Substitutions in a minibinder against Cas2

The target is the CRISPR-associated endoribonuclease Cas2 from Candidatus Saccharibacteria.

Target sequence: MRMIIFFDLPMTNANERKTYATFRKRLTQEGFVMMQQSVYTKLVLNSTNEKSTHDRIKKIIPENGIVQLLTVTENQFASMEYLAGKYDELSIQNTDRTVIL

Starting binder sequence: MSKLEELKEAFSLAVEARREGNYDKEFIKKQARIFFEVLAKYGGYSPKLRYEMFKDNGEVFLEIAKKADPKLYEELKKELEKALEKYKKRYLN

Structure prediction before any mutation:
Amino acid sequence: MRMIIFFDLPMTNANERKTYATFRKRLTQEGFVMMQQSVYTKLVLNSTNEKSTHDRIKKIIPENGIVQLLTVTENQFASMEYLAGKYDELSIQNTDRTVIL
Amino acid sequence: MSKLEELKEAFSLAVEARREGNYDKEFIKKQARIFFEVLAKYGGYSPKLRYEMFKDNGEVFLEIAKKADPKLYEELKKELEKALEKYKKRYLN
Repeated sequence: MRMIIFFDLPMTNANERKTYATFRKRLTQEGFVMMQQSVYTKLVLNSTNEKSTHDRIKKIIPENGIVQLLTVTENQFASMEYLAGKYDELSIQNTDRTVIL
Repeated sequence: MSKLEELKEAFSLAVEARREGNYDKEFIKKQARIFFEVLAKYGGYSPKLRYEMFKDNGEVFLEIAKKADPKLYEELKKELEKALEKYKKRYLN
């Protein structure tokens, strides 16, 4: 199973920016990795792991903003399609390997 | 499975192993090396944000490694520093 967290947190002042940074660090401690800006995912091994992770996430939710959680099967997650934009490891290597004529 | 998905899976597996109290040195070492190798290669569309997040993920690997084996911690600390420096040179110049 894969847990996906979506969040939109205010960042208009120093306290809000600190809250945002703290929340990201807490998600990292829980095993989440950024998929894209404000979208984080975690592999969970079974329903006990999912439930316990869910309970811990509830305790760290910031007071303000929107935080959404979706749990999907690994098959559903693996079927995710990049319709546009990809992380391009080879494109960076191509820049380094521009032929000098 | 894409290299970026391998990175995400490696991190999640290491954290769940820690949650289960499983500090198997060889397993942790394997997952950390997958993560660091991919980290050095992937910037994406938010390279500064991704650097900060990957640094935070890497520090969690070091905490796990320290509990498993202090020698593994020292080894992975050097590897993380190298991976982050390569990322910085490639994406944050």

All structures and binding effects described here are predicted by computation; none has been measured.

1. Q: Binder Leu49, in helix 3, rests against target Met34 and Gln37. What does Leu49 to Phe do? A: Predicted affinity is essentially unchanged, and the starting design remains the incumbent, the best so far. Phe reaches the same two residues, so its extra bulk apparently adds little.

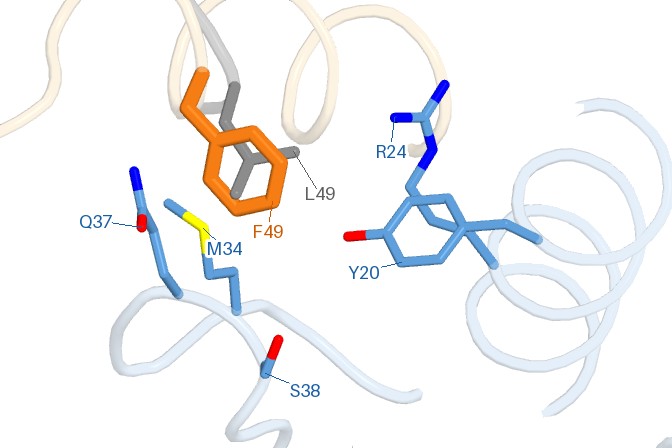
Leu49 to Phe, with the old side chain gray, the new one orange, and target residues including Met34 and Gln37 blue. Here and below, any dashes link polar atoms that lie close in one sampled model; a bond that most other predictions lack is treated as absent in the text.

2. Q: Binder Met53, in helix 3, touches target Arg24, Met34 and Tyr40. How does Met53 to Asn fare? A: Predicted affinity increases greatly, and this candidate becomes the incumbent. Asn stays against Met34 and Tyr40 and hydrogen-bonds to the latter, while binder Asp56 gains salt bridges to target Arg24 and Lys25. The shorter polar side chain probably lets this network form.

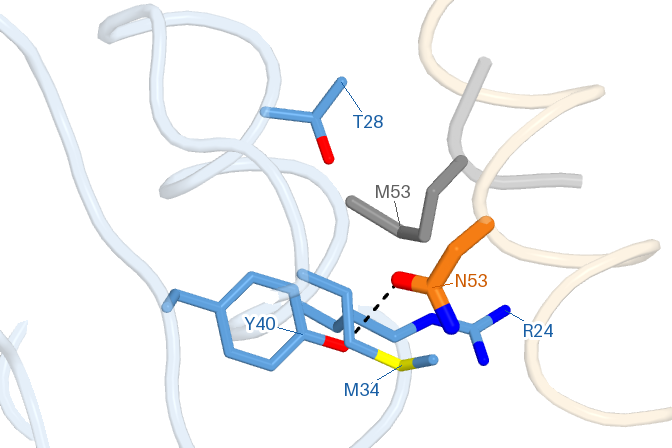
Met53 to Asn beside target Arg24, Met34 and Tyr40.

3. Q: Binder Lys30, in helix 2, has no persistent target contact. What follows from Lys30 to Ala? A: The calculation strongly disfavors it and yields no reliable bound arrangement. Interface contacts do not explain this result.

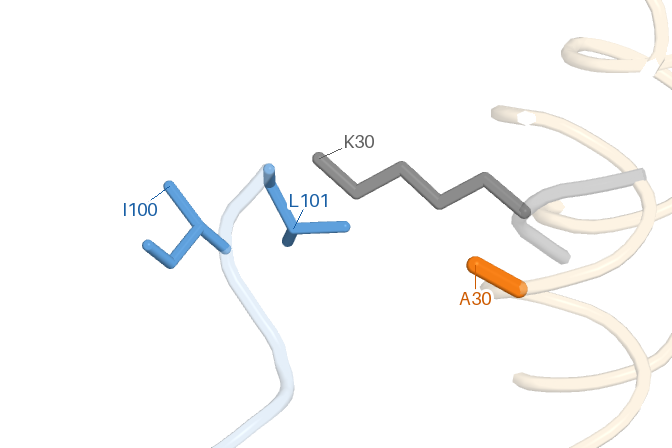
Lys30 to Ala, overlaid on the incumbent's pose, with target Ile100 and Leu101.

4. Q: Binder Ser12, in helix 1, hydrogen-bonds to the target backbone at Gly31 and Leu43. What about Ser12 to Trp? A: Predicted affinity decreases sharply. The binder cannot be placed with confidence, plausibly because a bulky ring does not fit so near the target backbone.

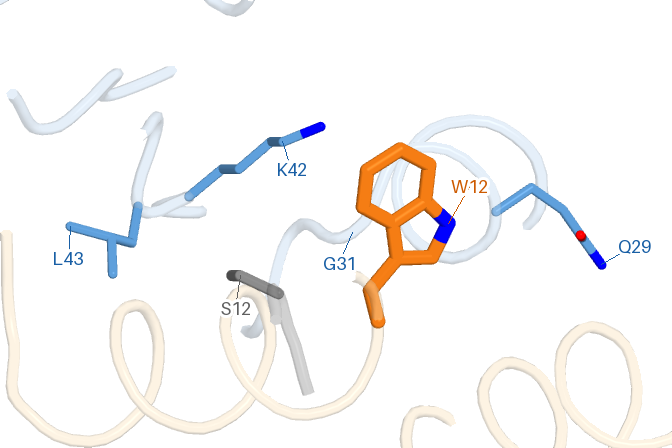
Ser12 to Trp, overlaid on the incumbent's pose, with target Gly31 and Leu43.

5. Q: Binder Tyr45, in a loop, lies against target Gly85. Does Tyr45 to Gln change the prediction? A: Predicted affinity holds level, and the incumbent stays. Gln makes no lasting target contact, while binder Asn53 gains a hydrogen bond to target Arg24. The ring's contact seems dispensable or compensated.

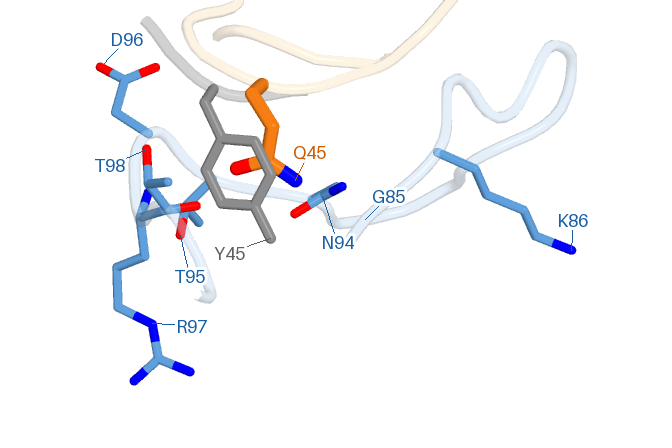
Tyr45 to Gln near target Gly85 and Lys86.

6. Q: Binder Lys8, in helix 1, touches target Val33, and binder Tyr42, in a loop, touches target Tyr87. What do Lys8 to Met and Tyr42 to Phe do together? A: The pair is favored by the calculation, and both carry forward. Met contacts target Arg2, Thr41, Lys42 and Phe77, while Phe keeps the Tyr87 contact. Removing a positive charge near Arg2 may help, but this candidate cannot separate the two substitutions.

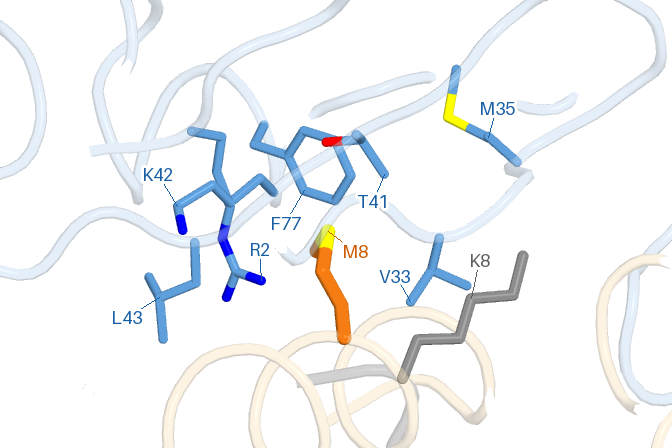
Lys8 to Met among target Arg2, Val33, Thr41, Lys42 and Phe77.

7. Q: Binder Arg18, in helix 1, hydrogen-bonds to the backbone and side chain of target Gln29. How does Arg18 to Glu compare? A: Predicted affinity decreases. Glu loses hold of the target, probably because a carboxylate cannot donate hydrogen bonds as Arg does.

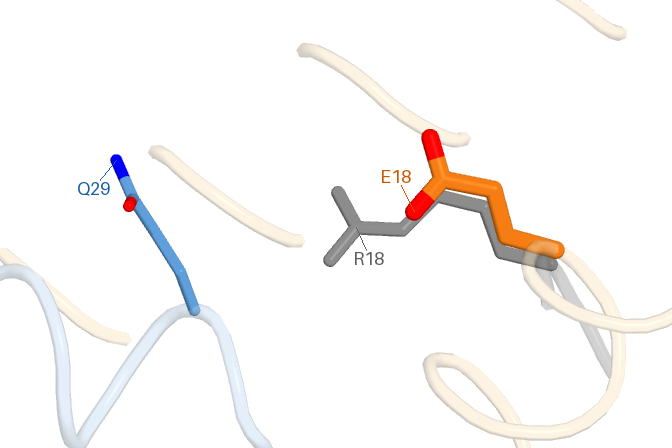
Arg18 to Glu beside target Gln29.

8. Q: Binder Arg90, in helix 4, grazes target Ile92 and Gln93. What is the effect of Arg90 to Glu? A: It is disfavored by the calculation. Glu has no regular partner on the target, but such faint lost contacts explain little; the charge reversal may matter more.

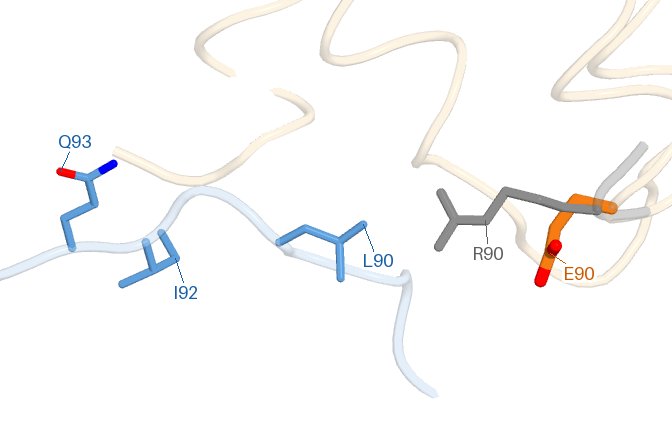
Arg90 to Glu near target Ile92 and Gln93.

9. Q: Binder Glu16, in helix 1, forms a salt bridge with target Lys42 and a hydrogen bond with target Asn49. Binder Arg50, in helix 3, hydrogen-bonds to the target backbone at Met34 and Met35. What happens with Glu16 to Lys plus Arg50 to Gly? A: Predicted affinity decreases greatly. All those bonds vanish: Lys lies against target Leu45, and Gly only brushes Met34. Charge repulsion, lost bonds and a more flexible helix could each contribute, so neither substitution alone takes the blame.

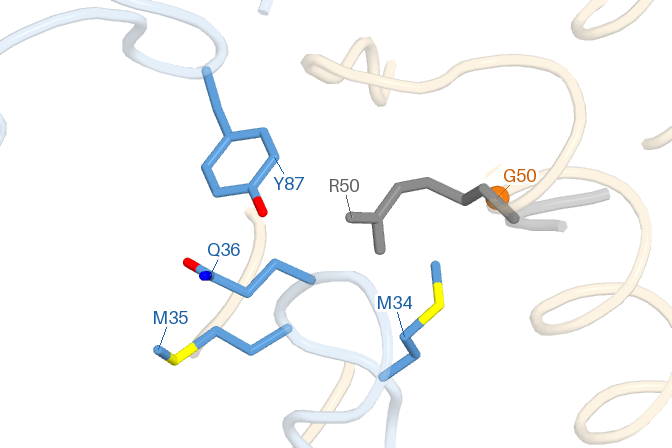
Arg50 to Gly beside target Met34 and Met35.

10. Q: Binder Met8 contacts target Arg2, Thr41, Lys42 and Phe77. What does Met8 to Lys do, with binder Phe42 retained? A: The calculation disfavors this reversal. Lys trades those contacts for target Val33. This isolates a benefit of Met over Lys, probably from closer packing or less repulsion near Arg2.

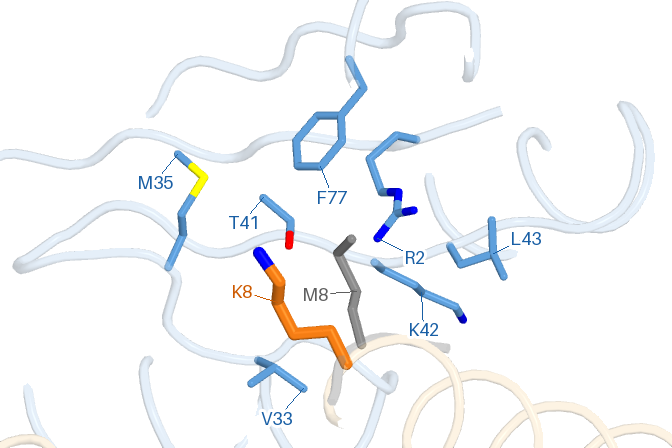
Met8 to Lys among target Arg2, Val33 and Phe77.

11. Q: Binder Arg50 bonds to the backbone of target Met34 and Met35. How does Arg50 to Met fare? A: Predicted affinity decreases. Met still leans on Met34 but makes neither hydrogen bond, suggesting that packing alone cannot replace them.

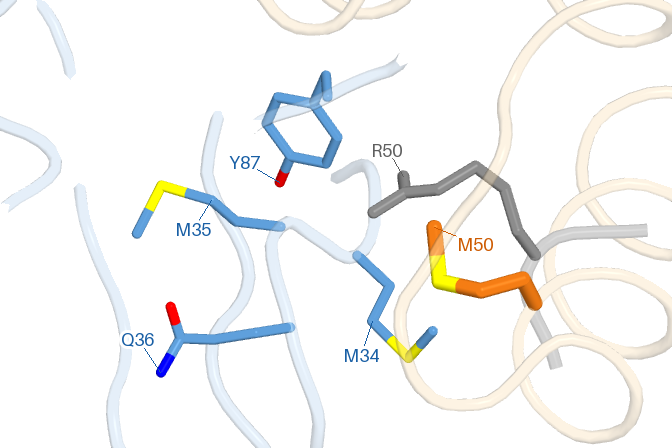
Arg50 to Met beside target Met34 and Met35.

12. Q: Binder Glu16 pairs with target Lys42 and Asn49. What comes of Glu16 to Asn? A: Predicted affinity is about the same, so Glu stays. Asn hydrogen-bonds to the backbone of target Leu43 instead, which may offset the lost bonds.

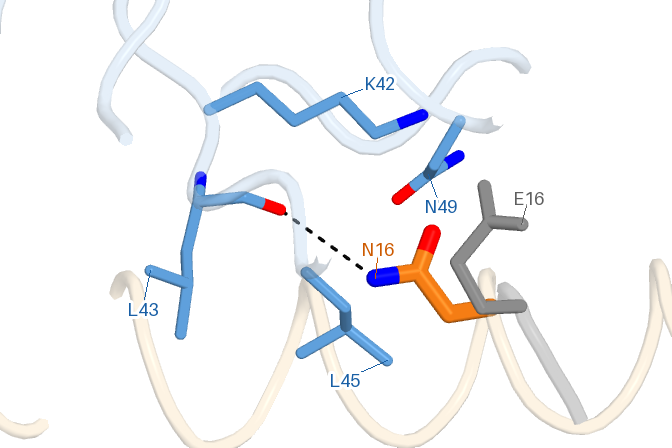
Glu16 to Asn among target Lys42, Leu43 and Asn49.

13. Q: Binder Val60, in helix 3, lightly touches target Thr28 and Gln29. What does Val60 to Ala do? A: It is strongly disfavored by the calculation. Ala falls short of the target, and binder Phe11 loses contact with target Phe32. Val may support the surrounding packing, since its own contacts seem too slight to explain the result.

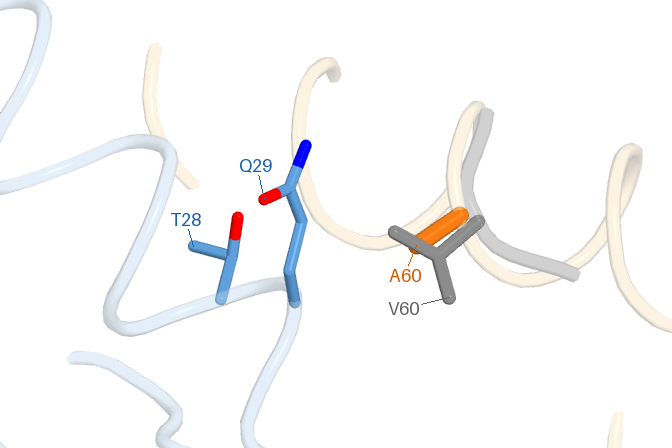
Val60 to Ala near target Thr28 and Gln29.

14. Q: Binder Val15, in helix 1, sits against target Gly31. How does Val15 to Leu compare? A: The calculation has no clear preference, and the incumbent stands. Leu keeps the Gly31 contact. Binder Glu5 gains a salt bridge to target Arg2 while binder Glu16 loses its bonds, perhaps an even trade.

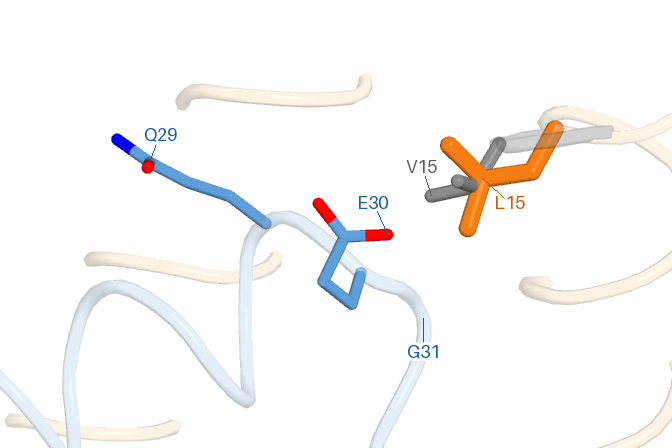
Val15 to Leu beside target Glu30 and Gly31.

15. Q: Binder Tyr91, in helix 4, skims target Ile92. What about Tyr91 to Arg? A: Predicted affinity hardly moves, and Tyr is kept. Arg finds no stable partner, and binder Glu16 loses its salt bridge to target Lys42, suggesting that neither contact is decisive.

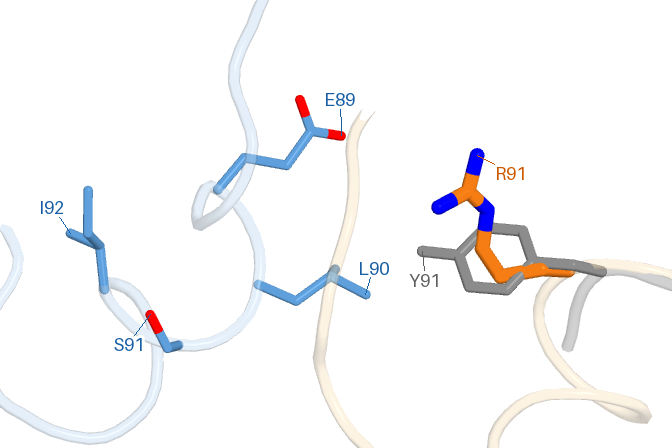
Tyr91 to Arg near target Leu90 and Ile92.

16. Q: Binder Met8 lies among target Arg2, Thr41, Lys42 and Phe77. What follows from Met8 to Glu? A: Predicted affinity increases, making this candidate the incumbent. Glu forms a salt bridge with Arg2 and touches target Val33, while binder Arg19 gains a hydrogen bond to target Ser52. Although some other contacts are lost, charge complementarity would explain the order of Glu over Met over Lys.

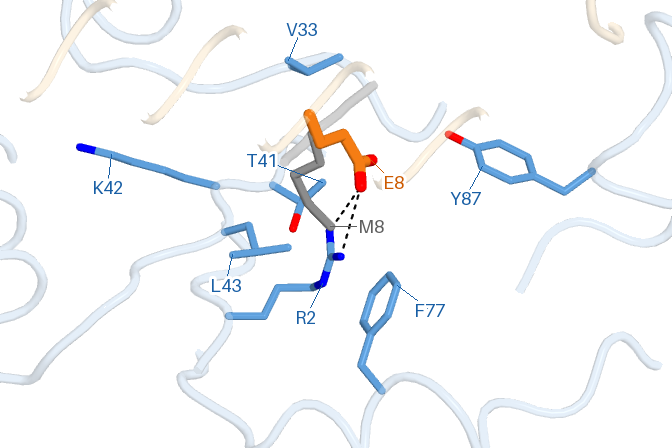
Met8 to Glu among target Arg2, Val33 and Lys42.

17. Q: Binder Leu49 rests on target Met34 and Gln37. How does Leu49 to Lys fare? A: The calculation disfavors it. Lys keeps Gln37 but loses Met34. Since Phe is tolerated here, a hydrophobic partner for Met34 seems preferred.

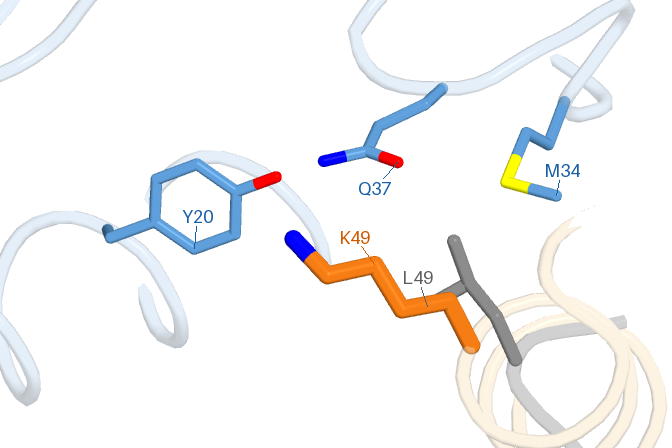
Leu49 to Lys beside target Tyr20, Met34 and Gln37.

18. Q: Binder Asn53 touches target Met34 and hydrogen-bonds to target Tyr40. What does Asn53 to Thr do? A: Predicted affinity decreases. Thr contacts both residues but, like Met, lacks the hydrogen bond, suggesting that the reach and geometry of the amide matter.

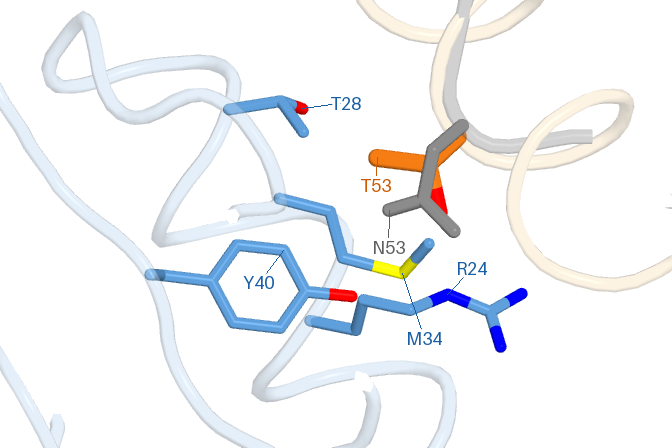
Asn53 to Thr beside target Met34 and Tyr40.

The best design overall is candidate 16, which the calculation strongly favors over the start. It carries Lys8 to Glu, Tyr42 to Phe and Met53 to Asn.

Final binder sequence: MSKLEELEEAFSLAVEARREGNYDKEFIKKQARIFFEVLAKFGGYSPKLRYENFKDNGEVFLEIAKKADPKLYEELKKELEKALEKYKKRYLN

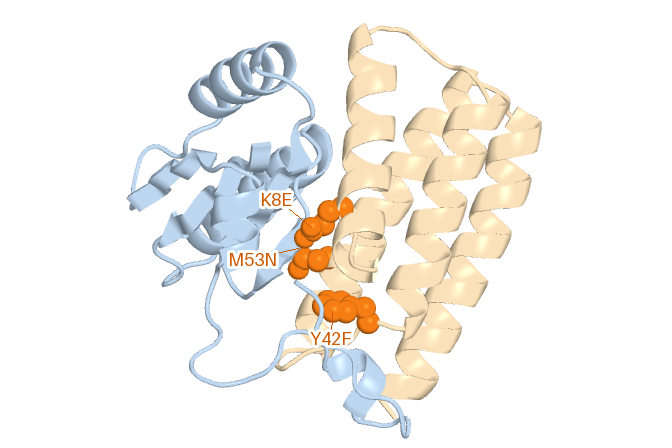
The final complex, with the target pale blue, the binder pale orange and side chains that differ from the start as orange spheres.

Against this target, the predictions favor an interface carried by binder helices 1 and 3. On helix 1, they favor an acidic residue at position 8 facing target Arg2, a small one such as Ser at 12 against the target backbone, and a hydrogen-bond donor such as Arg at 18 for target Gln29. On helix 3, they favor a hydrophobic residue at 49 over target Met34, Arg at 50 for the backbone of target Met34 and Met35, Asn at 53 for target Tyr40, and Val over Ala at 60.

Binder positions 15, 16, 45 and 91 tolerate the single substitutions tried, and Phe42 is never tested alone. The predictions argue against Lys at 8 or 49, Trp at 12, Glu at 18 or 90, and giving up the hydrogen bonds at 50 or 53. They also favor keeping binder Lys30, a reminder that a residue without lasting target contacts is not necessarily free to change.